# Tuning a nanobody against UPF0235 protein TBH_C2607

The target was UPF0235 protein TBH_C2607 from *Thiolapillus brandeum*.

Target sequence: MSSSWYRTDGEDLLLFIRVQPRSSKDGFAEVMENVRKLRIKAAPVDGKANNHLIRYLSKRLGIPKSRIQVETGHTSRNKRIRLKGLHKLPDDLD

Starting nanobody, numbered sequentially along the chain: QVQLQESGGGLVQPGGSLRLSCAASGTDISLSIMGWYRQAPGKERELVASINFDGSIKYAESVEGRFTISRDNVKNTLYLQMNSLKPEDTAMYYCRDIFLESWGQGTQVTVSS

Every structure and binding outcome described here was computed, not measured.

## Round 1: L31D, I33T and F99V

When L31D, I33T and F99V were applied to the binder, predicted binding fell sharply. L31 in CDR1 had rested against target L14 and R80, and F99 in CDR3 against target F16, V35 and N78 through R80, while I33 made only glancing contact. The variant had no reliable pose. Lost hydrophobic packing was a plausible cause, though no single substitution could be blamed.

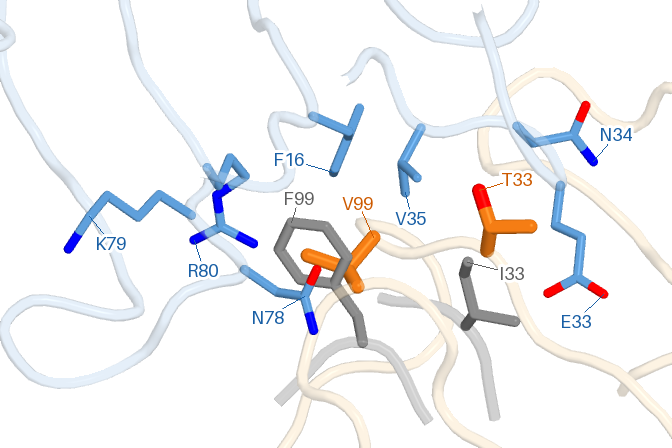
F99V and I33T, with old side chains in gray, new ones in orange, and target residues including F16, V35 and N78 in blue. Each close-up shows one of several predicted models, with close polar atoms joined by dashes; some don't hold up in repeat predictions, and the text doesn't count them.

## Round 2: F53I

In simulations of the complex, the F53I variant was predicted to bind more favorably than the starting design, and it became the baseline. Isoleucine kept this CDR2 position against target F16 and N34, though a backbone hydrogen bond to target R7 disappeared. Binder L31 gained contact with target F16, and binder N52 hydrogen-bonded to the target's E33 backbone. The smaller side chain may have let its neighbors settle closer.

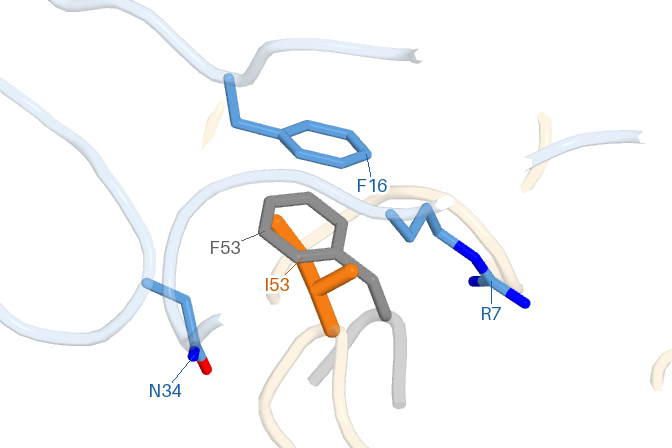
F53I beside target R7, F16 and N34.

## Round 3: K58I

After K58I, the binder showed a loss in predicted affinity relative to the baseline. The CDR2 lysine had formed a salt bridge with target E33, whereas the uncharged isoleucine found no lasting partner. Losing that charge pair probably explained the drop.

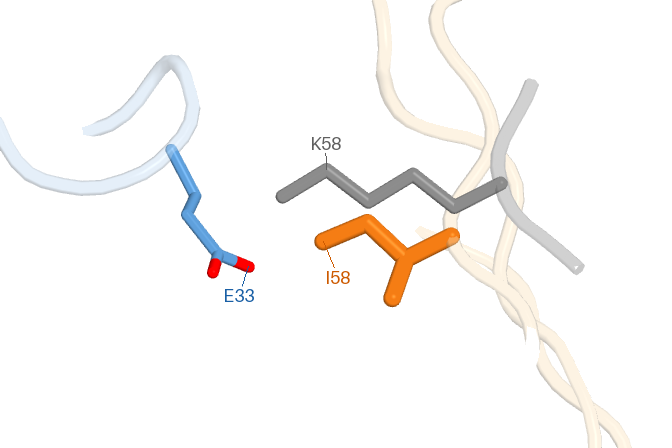
K58I beside target E33.

## Round 4: E101R

With E101R applied, computed binding went down steeply. E101 in CDR3 had formed a salt bridge with target R18, and the variant could not be placed with confidence. Reversing the charge likely turned attraction into repulsion.

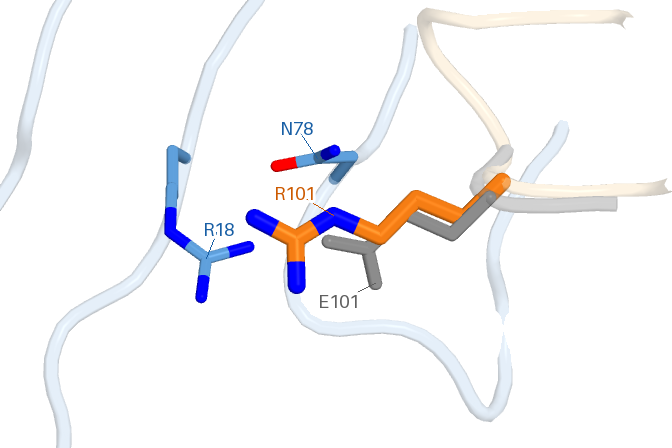
E101R near target R18 and N78.

## Round 5: S56L

In simulations, the S56L variant was predicted to bind more favorably than the baseline and was carried forward. The CDR2 serine had only grazed target N34, and leucine made no persistent contact, so any benefit seemed indirect. Binder D54 gained a salt bridge with target R7, and binder I53 a backbone hydrogen bond to target N34. In exchange, binder L31 lost packing against target R7, and binder N52 its bond to the target's E33 backbone.

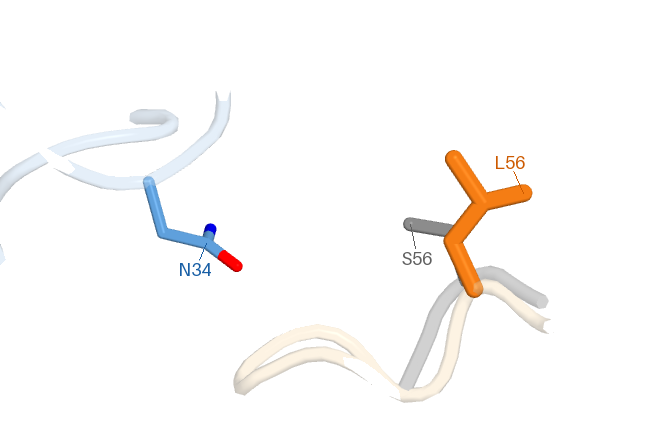
S56L near target N34.

## Round 6: I53Y

After I53Y, the binder showed a large loss in predicted affinity. Tyrosine reached target S4 and kept contact with target F16, but gave up isoleucine's packing against target R7 and N34. Binder D54 lost its polar bonds to those same two residues, and binder L31 left target F16. In this setting, the ring appeared to make its contacts at its neighbors' expense.

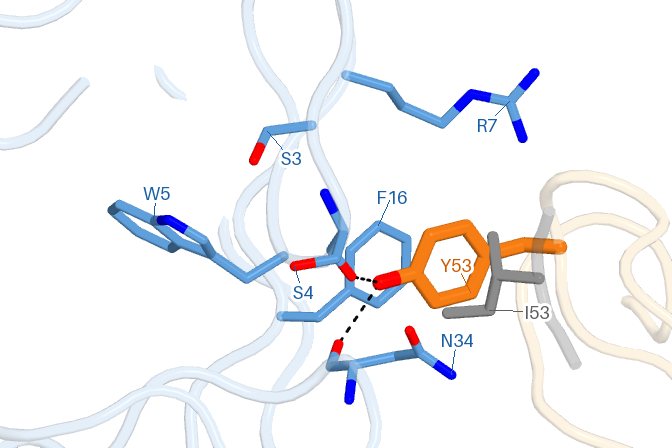
I53Y among target S4, R7, F16 and N34.

## Round 7: S30E, I53W and E101N

When S30E, I53W and E101N were applied, modelled binding dropped far below the baseline. Binder position 30 skimmed target R7 before and after, and N101 lost the glutamate's by now faint contact with target R18, S76 and N78. Tryptophan still lay against target F16 and N34, but both it and binder D54 lost their hold on target R7. That may have mattered, although the substitutions were not separated.

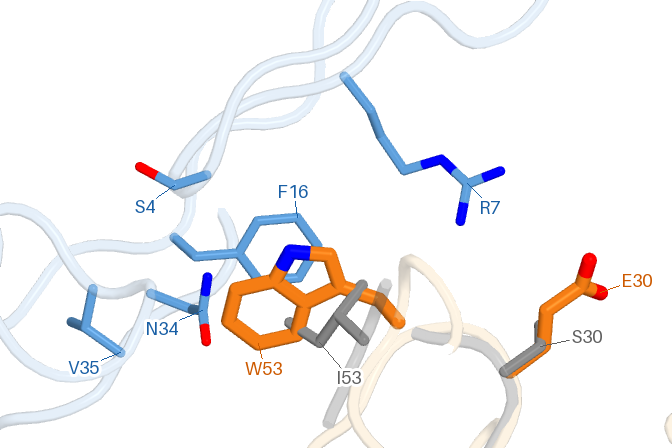
I53W and S30E near target R7, F16 and N34.

## Round 8: D54L

The simulated D54L variant was predicted to bind far less favorably than the baseline. The CDR2 aspartate had supplied a salt bridge to target R7 and a hydrogen bond to target N34. Leucine's side chain could make neither and merely brushed target S2 and S4. New backbone hydrogen bonds from CDR1 to target R7 and R80 apparently did not compensate.

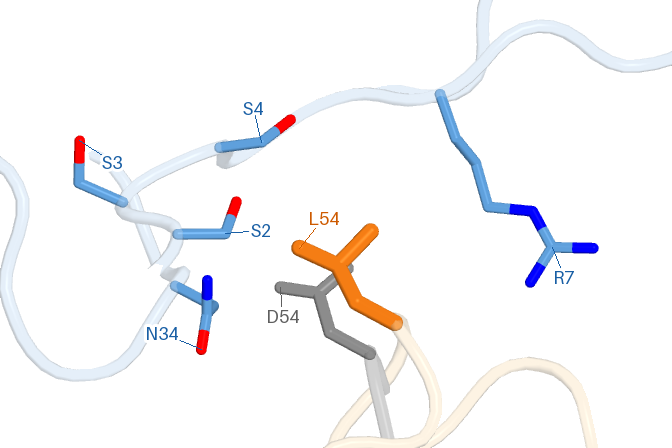
D54L near target S2, S4, R7 and N34.

## Round 9: N52S

After N52S, predicted affinity was lower than the baseline's. Both residues hydrogen-bonded to target N34, but only asparagine also nestled against it, suggesting that serine was too short to fill this CDR2 site.

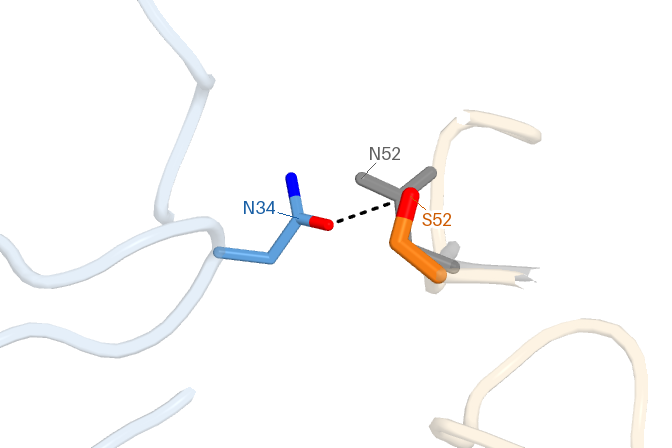
N52S beside target N34.

## Round 10: F99L

Applying F99L lowered predicted binding. Leucine retained contact with target V35 and the backbone hydrogen bond to target N78, but lost the packing against target F16, N78, K79 and R80. This patch of strands seemed to need the ring's broad face as well as its hydrophobicity.

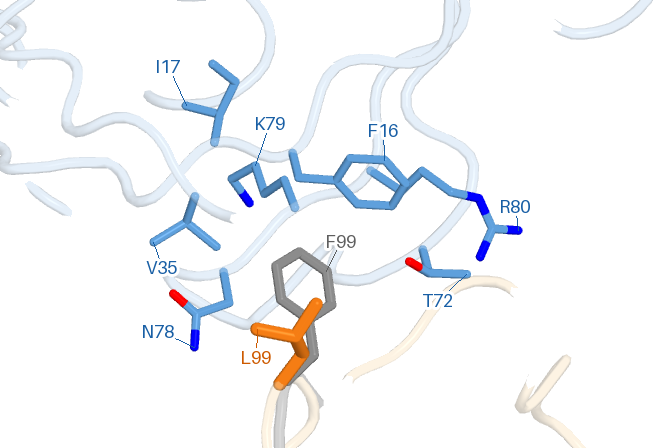
F99L among target F16, V35, N78, K79 and R80.

## Round 11: L31W, N52T and E101W

In simulations, the variant with L31W, N52T and E101W was predicted to bind much less favorably than the baseline. L31 had fitted against target L14, F16 and R80, N52 had bonded to target N34, and E101 had lain at the interface's edge. Two bulky tryptophans may have crowded the site, but without a dependable pose the cause stayed unclear.

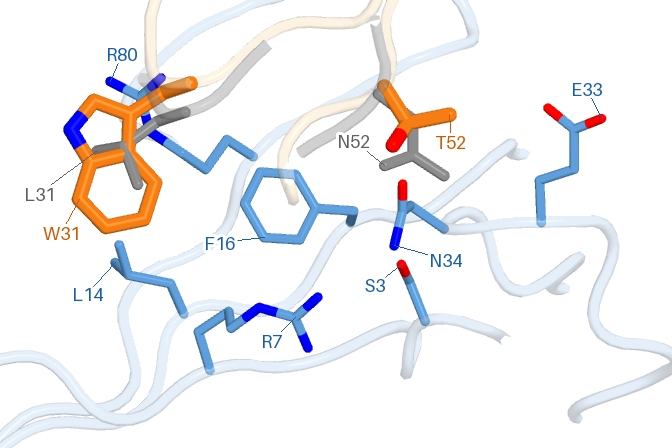
L31W and N52T near target L14, F16, N34 and R80.

## Round 12: F99I

After F99I, the binder showed a steep loss in computed affinity. Phenylalanine had spanned target F16, V35 and N78 through R80, whereas isoleucine yielded no convincing complex. As with leucine, the missing ring was the likely problem, perhaps worsened by branching close to the backbone.

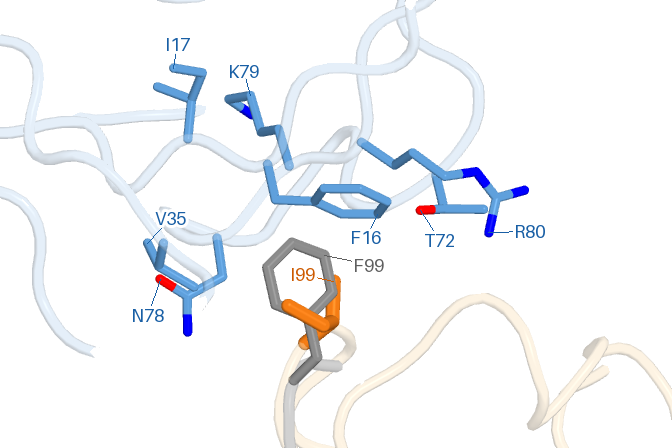
F99I near target F16, V35, N78 and R80.

## Round 13: L31Q, I98N and E101W

With L31Q, I98N and E101W applied, predicted binding fell sharply. No trustworthy pose emerged. I98 and E101 in CDR3 had touched the target only lightly, so putting polar glutamine into L31's largely hydrophobic site was a reasonable but unproven suspect.

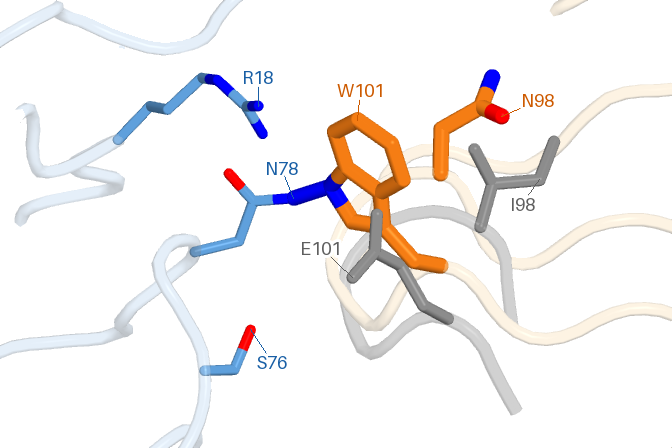
E101W and I98N near target R18, S76 and N78.

## Round 14: N52L, I53F and L100E

The variant with N52L, I53F and L100E was modelled as binding far less favorably than the baseline. It removed the amide that bonded to target N34, restored the phenylalanine replaced in round 2, and put a charge where CDR3's L100 had leaned on target T72. The pose was too uncertain to separate these effects.

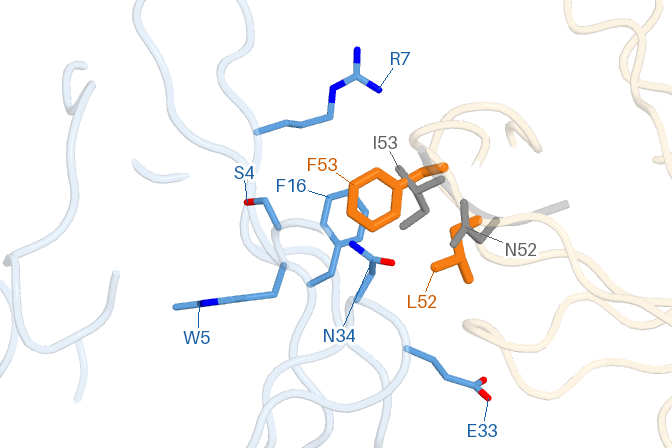
I53F and N52L near target R7, F16, E33 and N34.

## Round 15: I53Y, D54L and L100E

After I53Y, D54L and L100E, the binder showed a gain in predicted affinity, and all three entered the baseline. Tyrosine now kept the packing against target R7, F16 and N34, added target W5, and hydrogen-bonded to the backbones of W5 and N34. L54 traded aspartate's polar bonds for light contacts, mostly near the target's N-terminus. E100 replaced packing against target T72 with a hydrogen bond.

I53Y and D54L had each fared very poorly alone. Perhaps tyrosine, which had disrupted D54's bonds anyway, settled better beside leucine. L100E was never tested alone, however, so the credit belonged to the combination.

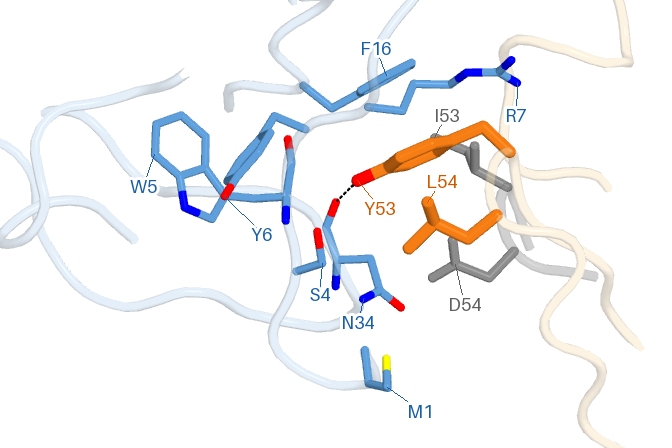
I53Y and D54L among target W5, R7, F16 and N34.

## Round 16: N52F

When N52F was applied to the new baseline, predicted binding plunged. Asparagine had hydrogen-bonded to target N34, and the variant found no reliable pose. The ring could not supply that bond and was probably too large for the site.

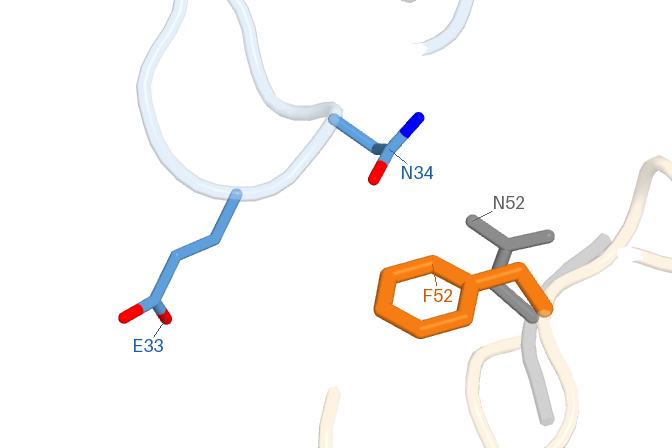
N52F near target E33 and N34.

## What this target wants from a binder

The best design came from round 15. It carried F53Y, D54L, S56L and L100E relative to the start and was predicted to bind far better, with a confidently modelled interface.

Final sequence: QVQLQESGGGLVQPGGSLRLSCAASGTDISLSIMGWYRQAPGKERELVASINYLGLIKYAESVEGRFTISRDNVKNTLYLQMNSLKPEDTAMYYCRDIFEESWGQGTQVTVSS

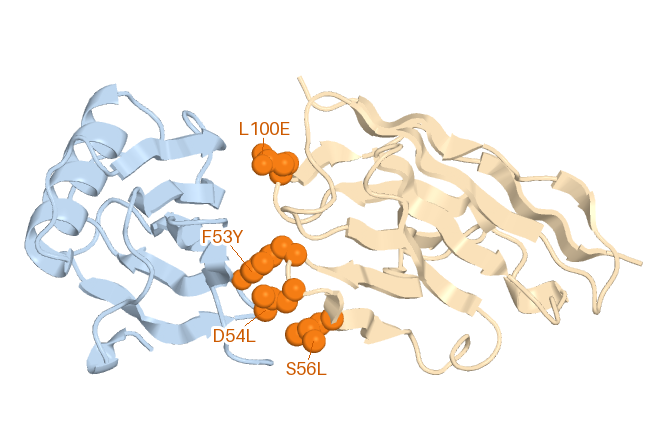
The final complex, with the target in pale blue, the binder in pale orange and side chains that differ from the start as orange spheres.

The predictions favored hydrophobic anchors on the target's strands. The clearest was binder F99 against target F16, V35 and N78 through R80. Binder L31 against target L14 and R80 looked like another, though it was only changed alongside other positions.

Around these, the models preferred matched polar partners: binder N52 with target N34, binder K58 with target E33, and binder E101 with target R18. Binder position 53 did best with isoleucine when changed alone, and with tyrosine when L54 and E100 came too. Leucine at binder position 56 seemed to help indirectly.

The predictions argued against aliphatic replacements for F99, serine or bulky hydrophobes at 52, removing the charge at 58, reversing it at 101, and introducing either Y53 or L54 on its own.